The target is a NIPSNAP domain-containing protein from Gemmatimonadota.

Target sequence, possibly a single domain: MKTIHTSLAACLVIAAASGITETAGAQASTRAYREGSVIQVSYIRTKPGMFDRYMQYLDGPYKTNLEAQKAAGIVLDYGIYASDPRTPTDHDILLTVVYKNWGALDNLADRSDAIVNRALQSTPEQRAQQFIDRGAMRESLGSRTYQQLLLK

Starting nanobody (VHH), numbered sequentially along the chain: QVQLQESGGGLVQPGGSLRLSCAASGRIFGISFSSWFRQAPGKEREFVAVAYWKGGSTFYADSVQGRFTVSRDDAKNTVYLQMNSLKPEDTAVYYCAIDVGFNYFLGDDYWGQGTQVTVSS

Backbone model:
């Protein structure tokens, strides 16, 4: 009855058994930061005259996909940003997708496949056509994945 | 940076065979699928075959079903298209493409430069 609470709390006069134990969090507290969410950033350059057409694609099947993954808890959030390109080779659109942590990327294709196939209700041929169509609207300049670091 | 290079195209007689290769260079993570497309002069680019990275599933356009086989060698980052029983209507530039990313259909698209296949007597 009382010895569990009193023995741990009595060492530090703390009321919880967890208050005395060392954890990985204690080691992490010596850092100037905490690890946050993981964001994948895609750098997009729309082809001449295709900006509005590409935005329609993003408002259609792209949004349908991401909203389904967000509803399933796979994706926490996503964003679409227009940029101010400084050179002719710069991206003009930035796409972001937010995940809980690095571990959320493990087997991500497998975990998202059924959700996306159900949401889009498309055949392999239709998905291949979407792949062709988006390539006609924009160039993918690559992507990079970042982990948010939170100062404390 | 991922780069794709097709090879194995050429001139072949009707009924013949060719094997196209698509070698990917660079570090690749999270490939969702790899695909072959083709474009004949004056026509739109069309789907030929796809291999999904997980499960090994493949799908083919009706026009090539039973004659073409897509495969891959993960250790070499290479995708193959075996084309048998070739017909004049298979004449086209053949392109390989991959979708690279952690999330299905949200990845970066990479396309090769194309390799010409000509089927004629």
């Amino acid at each position: 009855m009382k010895t569990i609470h009193t023995s741990l709390a009595a060492c530090l006069v703390i009321a919880a058994a967890s208050g005395i134990t060392e954890t990985a969090g204690a080691q992490a507290s010596t850092r100037a930061y905490r690890e946050g969410s993981v964001i994948q950033v895609s750098y997009i350059r729309t082809k001449p005259g295709m900006f509005d057409r590409y935005m329609q694609y993003l408002d259609g099947p792209y949004k349908t996909n991401l909203e389904a993954q967000k509803a399933a808890g796979i994706v926490l959030d996503y964003g679409i940003y227009a940029s101010d390109p400084r050179t002719p080779t710069d991206h003009d659109i930035l796409l972001t997708v937010v995940y809980k942590n690095w571990g959320a990327l493990d087997n991500l294709a497998d975990r998202s496949d059924a959700i996306v196939n159900r949401a889009l209700q498309s055949t392999p041929e239709q998905r291949a056509q979407q792949f062709i169509d988006r390539g006609a609207m924009r160039e993918s300049l690559g992507s990079r994945t970042y982990q948010q670091l939170l100062l404390k | 940076q991922v780069q794709l290079q097709e090879s194995g195209g050429g001139l072949v007689q009707p009924g013949g065979s060719l094997r196209l290769s698509c070698a990917a260079s660079g570090r690749i993570f999270g490939i969702s699928f790899s695909s072959w497309f083709r474009q004949a002069p004056g026509k739109e680019r069309e789907f030929v075959a796809v291999a999904y990275w997980k499960g090994g599933s493949t799908f083919y356009a009706d026009s090539v079903q039973g004659r073409f086989t897509v495969s891959r060698d993960d250790a070499k980052n290479t995708v193959y298209l075996q084309m048998n029983s070739l017909k004049p209507e298979d004449t086209a530039v053949y392109y390989c493409a991959i979708d690279v990313g952690f999330n299905y259909f949200l990845g970066d698209d990479y396309w090769g430069q194309g390799t010409q296949v000509t089927v004629s007597s």

All structures and binding outcomes here are computed predictions, with no experimental measurement behind them.

## Candidate 1: D109Q

The CDR3 mutation D109Q was predicted to diminish binding. The binder's Asp109 had rested against the target's Phe131 and formed salt bridges with its Arg134 and Arg138. Glutamine can hydrogen-bond but has no charge to offer these arginines, which may explain the loss. The candidate could not be placed reliably, and the starting design remained the running best.

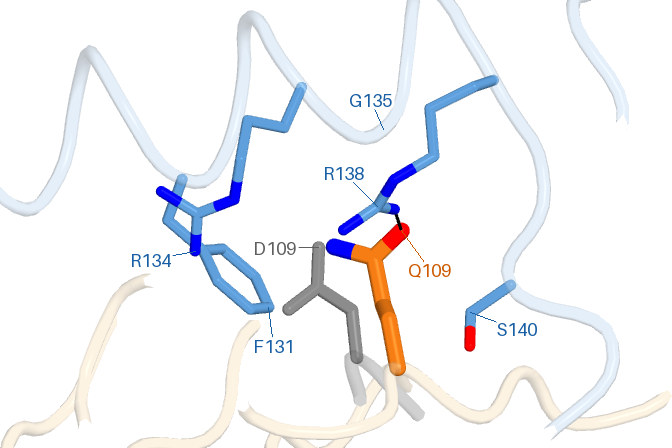
D109Q near the target's Phe131, Arg134 and Arg138, with the old side chain gray, the new one orange and target residues blue. Dashes in these pictures mark polar contacts in a single prediction; the description keeps to bonds found in a majority of the models.

## Candidate 2: F33M and F105K

Together, F33M in CDR1 and F105K in CDR3 were predicted to diminish binding sharply. The binder's Phe33 had touched the target's Phe131, while Phe105 lay against the target's Arg127 and made a backbone hydrogen bond to its Arg134. Lysine would bring a positive charge toward those arginines, but with an uncertain pose and both rings removed at once, the cause stayed open. Neither mutation was kept.

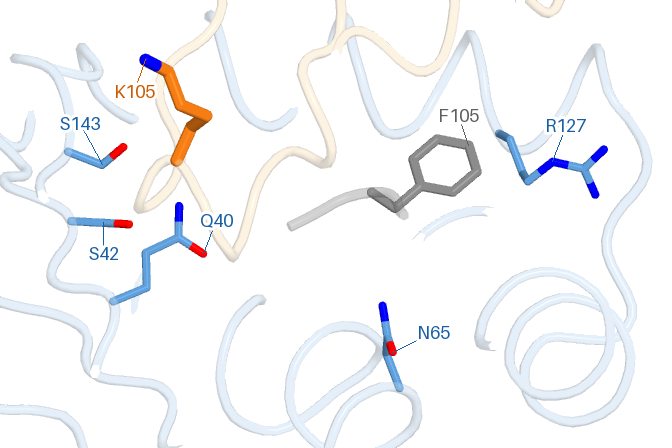
F105K, laid onto the earlier design's pose, near the target's Gln40, Asn65 and Arg127.

## Candidate 3: D108S and D109W

Pairing the CDR3 mutations D108S and D109W brought a large predicted drop in binding. The binder's Asp108 had sat against a target strand at Ser140 and Gly142, hydrogen-bonding to Ser140 and to both the side chain and backbone of Ser143. Serine may be too short to do the same, and tryptophan cannot replace the salt bridges of the binder's Asp109. No dependable pose emerged, and the pair was dropped.

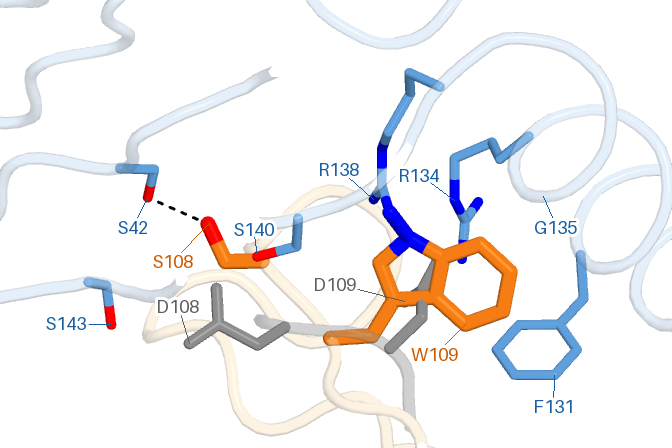
D108S and D109W beside the target's Arg134, Arg138, Ser140 and Ser143.

## Candidate 4: Y104V and D109T

Y104V with D109T, both in CDR3, was predicted to diminish binding greatly. The binder's Tyr104 had covered Asp113 and Val116 on a target helix. Valine offers much less surface, and threonine at binder position 109 again removed the charge facing the target's arginines. Either could have contributed, and the modelled placement was too uncertain to say more. The running best was unchanged.

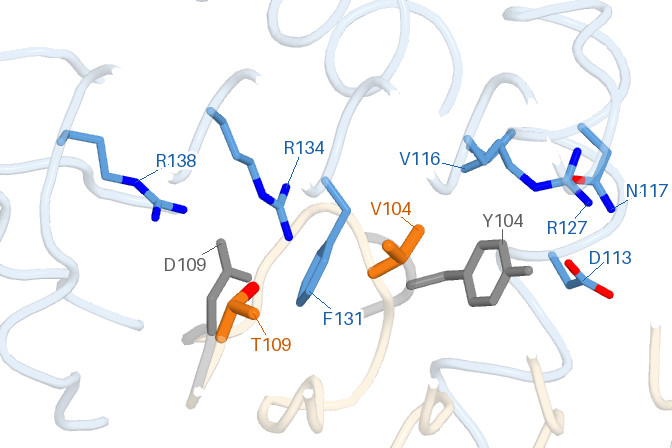
Y104V and D109T, laid onto the earlier design's pose, with the target's Asp113, Val116, Arg134 and Arg138.

## Candidate 5: F33I and D108Q

With F33I in CDR1 and D108Q in CDR3, predicted binding fell steeply. Isoleucine keeps binder position 33 hydrophobic but lacks the ring that met the target's Phe131. Glutamine is longer than aspartate and uncharged, so it may fit poorly against the target's Ser140 and Ser143. These remained guesses without a trustworthy pose, and both mutations were discarded.

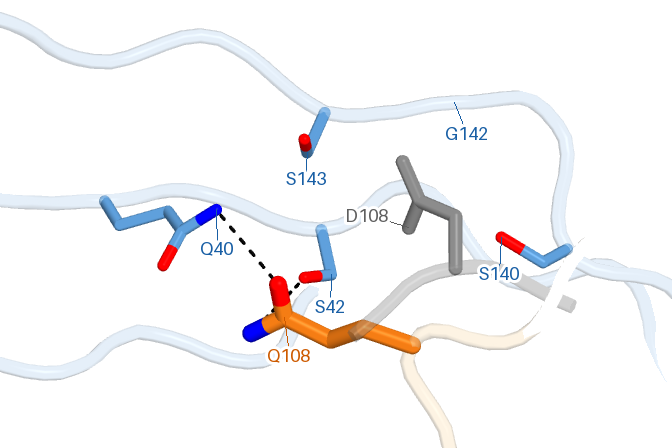
D108Q beside the target's Ser140, Gly142 and Ser143.

## Candidate 6: F102W and D109N

The CDR3 pair F102W and D109N was predicted to diminish binding. The binder's Phe102 had leaned on the target's Leu105 and shared a backbone hydrogen bond with the target's Ala109. Tryptophan asks for more room there, while asparagine keeps the shape of the binder's Asp109 without its charge. The complex was poorly defined, neither mutation could be singled out, and neither was retained.

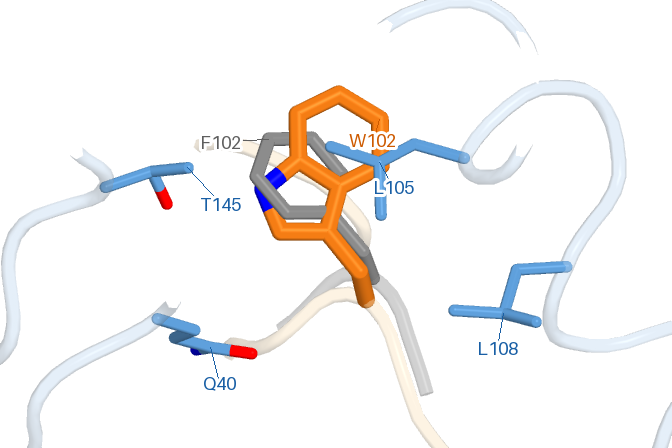
F102W near the target's Gln40, Leu105 and Leu108.

## Candidate 7: Y104F

Y104F in CDR3 was predicted to leave binding about the same. Like the tyrosine, the binder's Phe104 lay against the target's Asp113 and Val116. It also touched the target's Ser112 and made a backbone hydrogen bond to it. The hydroxyl therefore seemed dispensable in this pose, but removing it offered no clear advantage, and the starting design stayed the running best.

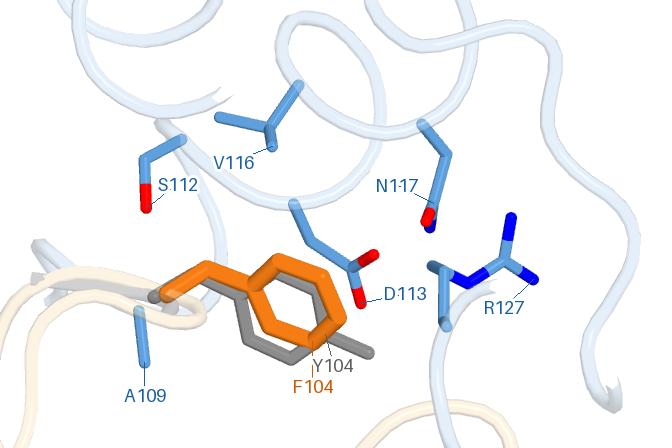
Y104F with the target's Ser112, Asp113 and Val116.

## Candidate 8: K54N

Predicted binding was essentially unchanged by K54N in CDR2. The binder's Lys54 had rested against the target's Asp110, which the shorter asparagine only grazed. Although the lysine and aspartate carry opposite charges, they had formed no salt bridge, so the contact probably contributed little. Lysine was kept.

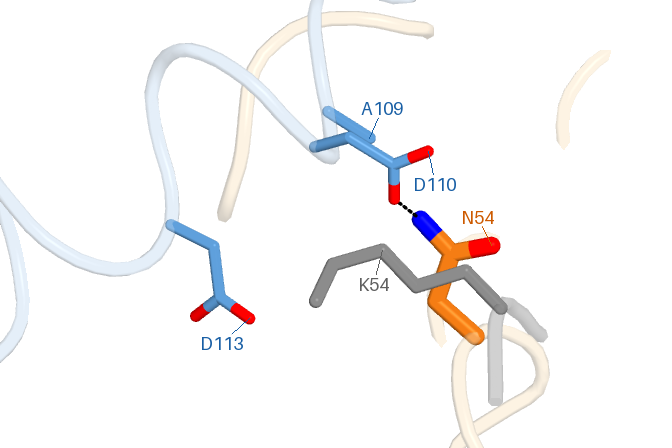
K54N near the target's Asp110 and Asp113.

## Candidate 9: D109P

On its own, D109P in CDR3 was predicted to diminish binding. Proline cannot form salt bridges with the target's Arg134 and Arg138, and it also restricts the backbone. Since flexible glutamine had fared similarly, the missing charge was the simpler explanation. The candidate had no convincing placement and was set aside.

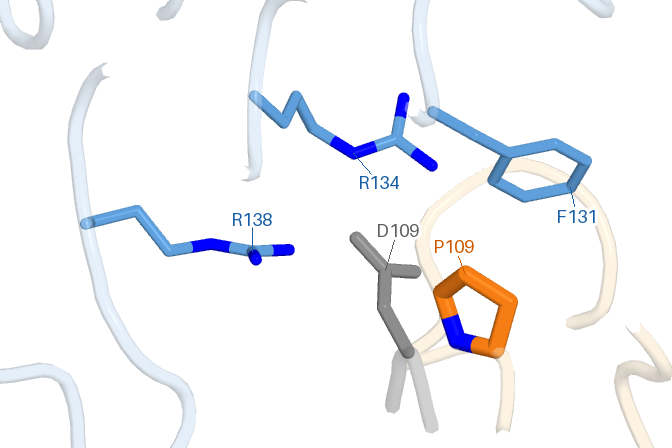
D109P beside the target's Phe131, Arg134 and Arg138.

## Candidate 10: F33Y and D108Y

Combining F33Y in CDR1 with D108Y in CDR3 was predicted to diminish binding severely. The first merely added a hydroxyl to the ring beside the target's Phe131. The second put a bulky ring where a small carboxylate had hydrogen-bonded to the target's strand. Crowding at the strand was plausible, but the pose was unreliable and the effects could not be separated. Neither was carried forward.

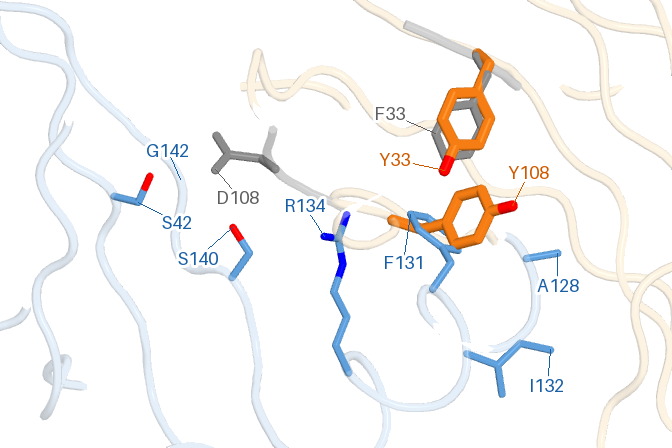
F33Y and D108Y, laid onto the earlier design's pose, with the target's Ala128, Phe131, Ser140 and Gly142.

## Candidate 11: F105W and D109V

For F105W plus D109V, both in CDR3, the prediction was a large loss of binding. Tryptophan enlarged the ring beside the target's Arg127, while valine gave up the salt bridges to its Arg134 and Arg138. Because other replacements of the binder's Asp109 had already fared poorly, this result said little about the tryptophan. The pose was uncertain, and the running best stood.

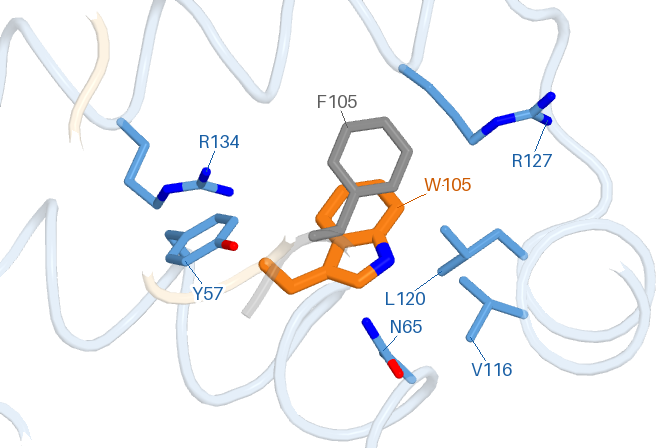
F105W among the target's Asn65, Val116, Leu120 and Arg127.

## Candidate 12: D109W

Tried alone, D109W in CDR3 was predicted to diminish binding. A large ring might in principle stack on the target's Phe131 or arginines, but no credible pose emerged to show that it could replace the salt bridges. The loss was smaller than in candidate 3, suggesting that D108S had added to the damage there. The binder kept Asp109.

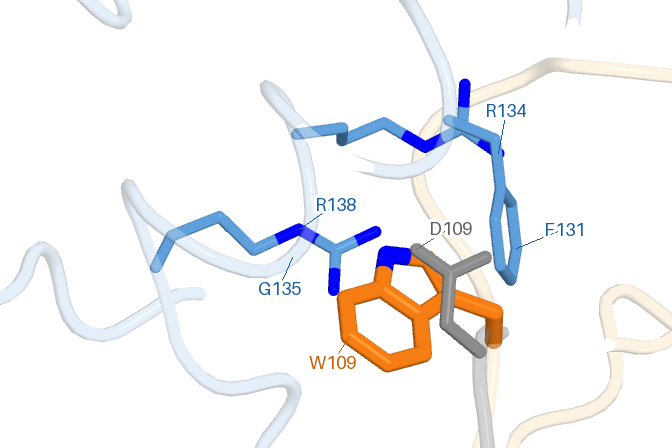
D109W next to the target's Phe131, Arg134 and Arg138.

## Candidate 13: F59L and D108S

F59L in CDR2, together with D108S in CDR3, lowered predicted binding. The binder's Phe59 had lain against the target's Pro124, and leucine lacks the flat aromatic face that suits a proline ring. Serine again shortened the side chain facing the target's Ser140 and Ser143. With the placement in doubt, either could have been responsible, and both were dropped.

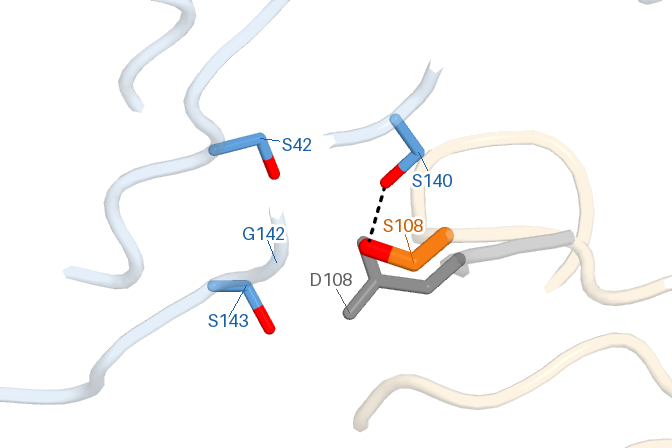
D108S near the target's Ser140, Gly142 and Ser143.

## Candidate 14: D99V and F105W

The CDR3 mutations D99V and F105W were together predicted to boost binding. At binder position 99, valine exchanged a salt bridge to the target's Arg134 for hydrophobic contact with its Phe131. The binder's Trp105 lost the backbone hydrogen bond to Arg134 but kept contact with the target's Arg127 and extended to its Asn65, Val116 and Leu120.

Neighboring contacts shifted too. The binder's Tyr104 now touched the target's Arg127 and hydrogen-bonded to its backbone, while the binder's Phe102 and Asn103 lost hydrogen bonds. Broader nonpolar contact may have outweighed those losses, though neither mutation could be credited alone. This candidate became the running best.

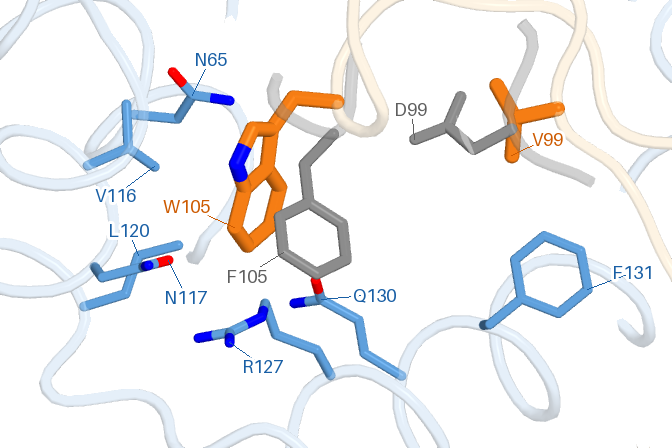
D99V and F105W with the target's Asn65, Val116, Leu120, Arg127 and Phe131.

## Candidate 15: D109N

Introduced into the new running best, D109N in CDR3 was predicted to diminish binding sharply. The binder's Asp109 had retained its Phe131 contact and salt bridges, and also made a backbone hydrogen bond to the target's Ser140. Asparagine is nearly the same size, so the result pointed to charge, perhaps more important now that the binder's Asp99 was gone. The candidate could not be positioned with confidence and was discarded.

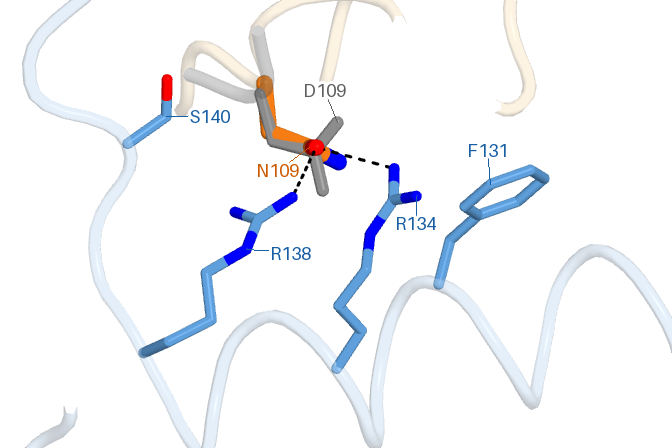
D109N beside the target's Phe131, Arg134, Arg138 and Ser140.

## Candidate 16: L106N

L106N in CDR3 was predicted to boost binding greatly. The binder's Leu106 had nestled against the target's Leu66 and Val97. Asparagine gave up those contacts, kept a backbone hydrogen bond to the target's Gln40 and added a hydrogen bond to the target's Tyr99. That tyrosine had lost its bond to the binder's Asn103 in candidate 14, so restoring a polar partner may have helped.

Elsewhere, the binder's Phe102 regained its backbone bond to the target's Ala109, and the binder's Tyr104 hydrogen-bonded to the target's Gln130, although some contacts with the target's Arg127 were lost. The mutation joined the running best.

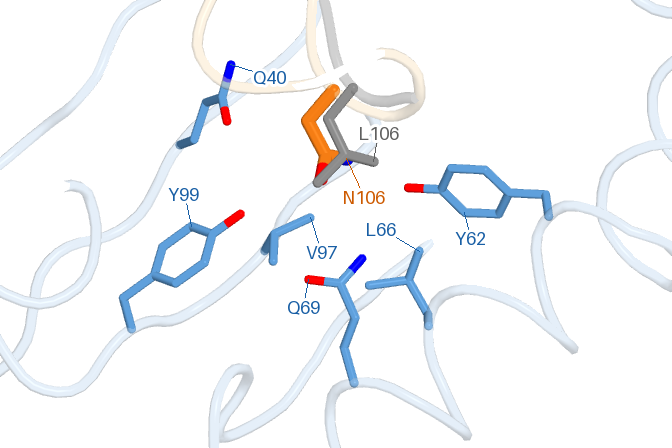
L106N among the target's Gln40, Leu66, Val97 and Tyr99.

## Candidate 17: Y104H

With Y104H in CDR3, predicted binding dropped steeply. By now, the binder's Tyr104 lay along the target's Arg127, Gln130, Phe131 and Arg134. Histidine kept the Phe131 contact and a backbone hydrogen bond to Arg134, and gained a hydrogen bond to the target's Asp113, but lost the other contacts along that helix. The binder's Trp105 also lost touch with the target's Pro61 and Tyr62. The smaller, more polar ring probably filled this site less well, and tyrosine stayed.

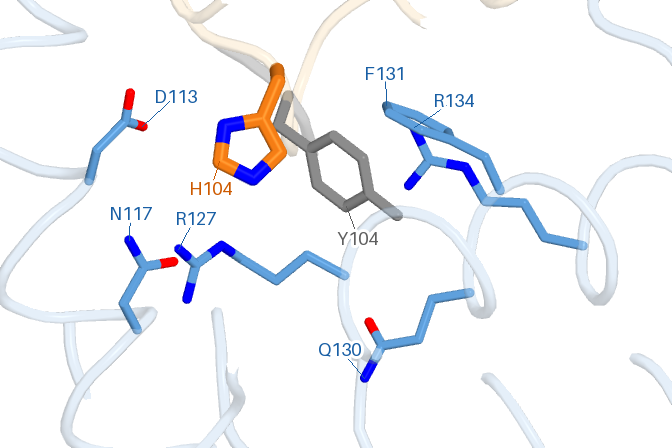
Y104H with the target's Asp113, Arg127, Gln130, Phe131 and Arg134.

## Candidate 18: Y104F and N106Q

Y104F and N106Q, both in CDR3, were jointly predicted to boost binding. The binder's Phe104 lost the hydrogen bond to the target's Gln130 but, unlike histidine, preserved the ring's contacts along the helix. The longer Gln106 of the binder kept the hydrogen bond to the target's Tyr99 and reached its Asn65 and Gln69, while losing the backbone bond to its Gln40.

The binder's Phe33 also gained contact with the target's Arg127 and Ala128. The wider polar network was a plausible source of the gain, but neither mutation was tested alone in this background. Both were kept.

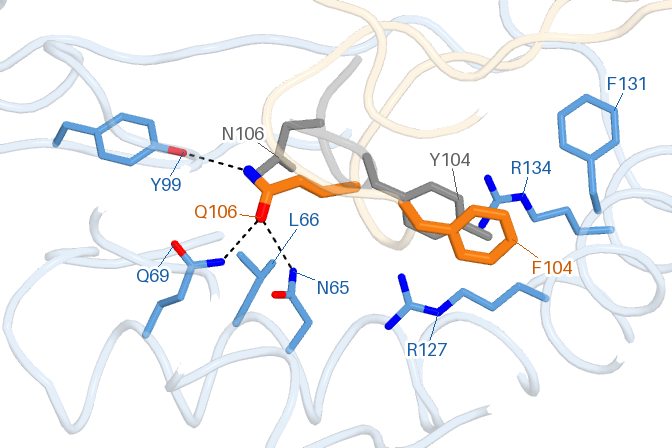
Y104F and N106Q with the target's Asn65, Gln69, Tyr99, Arg127 and Phe131.

## What the predictions favor

Candidate 18 was the best overall, carrying D99V, Y104F, F105W and L106Q relative to the start. Its predicted binding was far stronger than the starting design's, and its interface was modelled with confidence.

Final sequence: QVQLQESGGGLVQPGGSLRLSCAASGRIFGISFSSWFRQAPGKEREFVAVAYWKGGSTFYADSVQGRFTVSRDDAKNTVYLQMNSLKPEDTAVYYCAIVVGFNFWQGDDYWGQGTQVTVSS

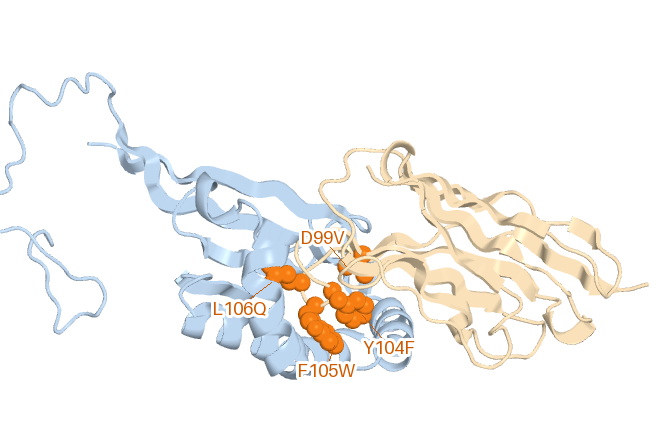
The whole final complex, with the target pale blue, the binder pale orange and side chains that differ from the start as orange spheres.

The predictions favored a hydrophobic surface over the target helix bearing Ala128, Phe131 and Ile132, supplied by the binder's Phe33, Phe37, Phe47, Ala97, Val99 and Trp111. In CDR3, they favored phenylalanine or tyrosine at position 104 along that helix, and tryptophan at 105, introduced with Val99, reaching the target's Pro61, Asn65 and Leu120. Binder position 106 did best with an amide that could hydrogen-bond to the target's Tyr99, with glutamine also reaching its Asn65 and Gln69.

The clearest preference was for aspartate at binder position 109, facing the target's Arg134 and Arg138: every replacement tried lowered predicted binding. The binder's Asp108 also seemed worth keeping against the target's Ser140 to Ser143 strand, as did Phe33, although both were changed only alongside other mutations. The predictions argued most directly against removing the negative charge at binder position 109, placing histidine at 104 or leaving leucine at 106.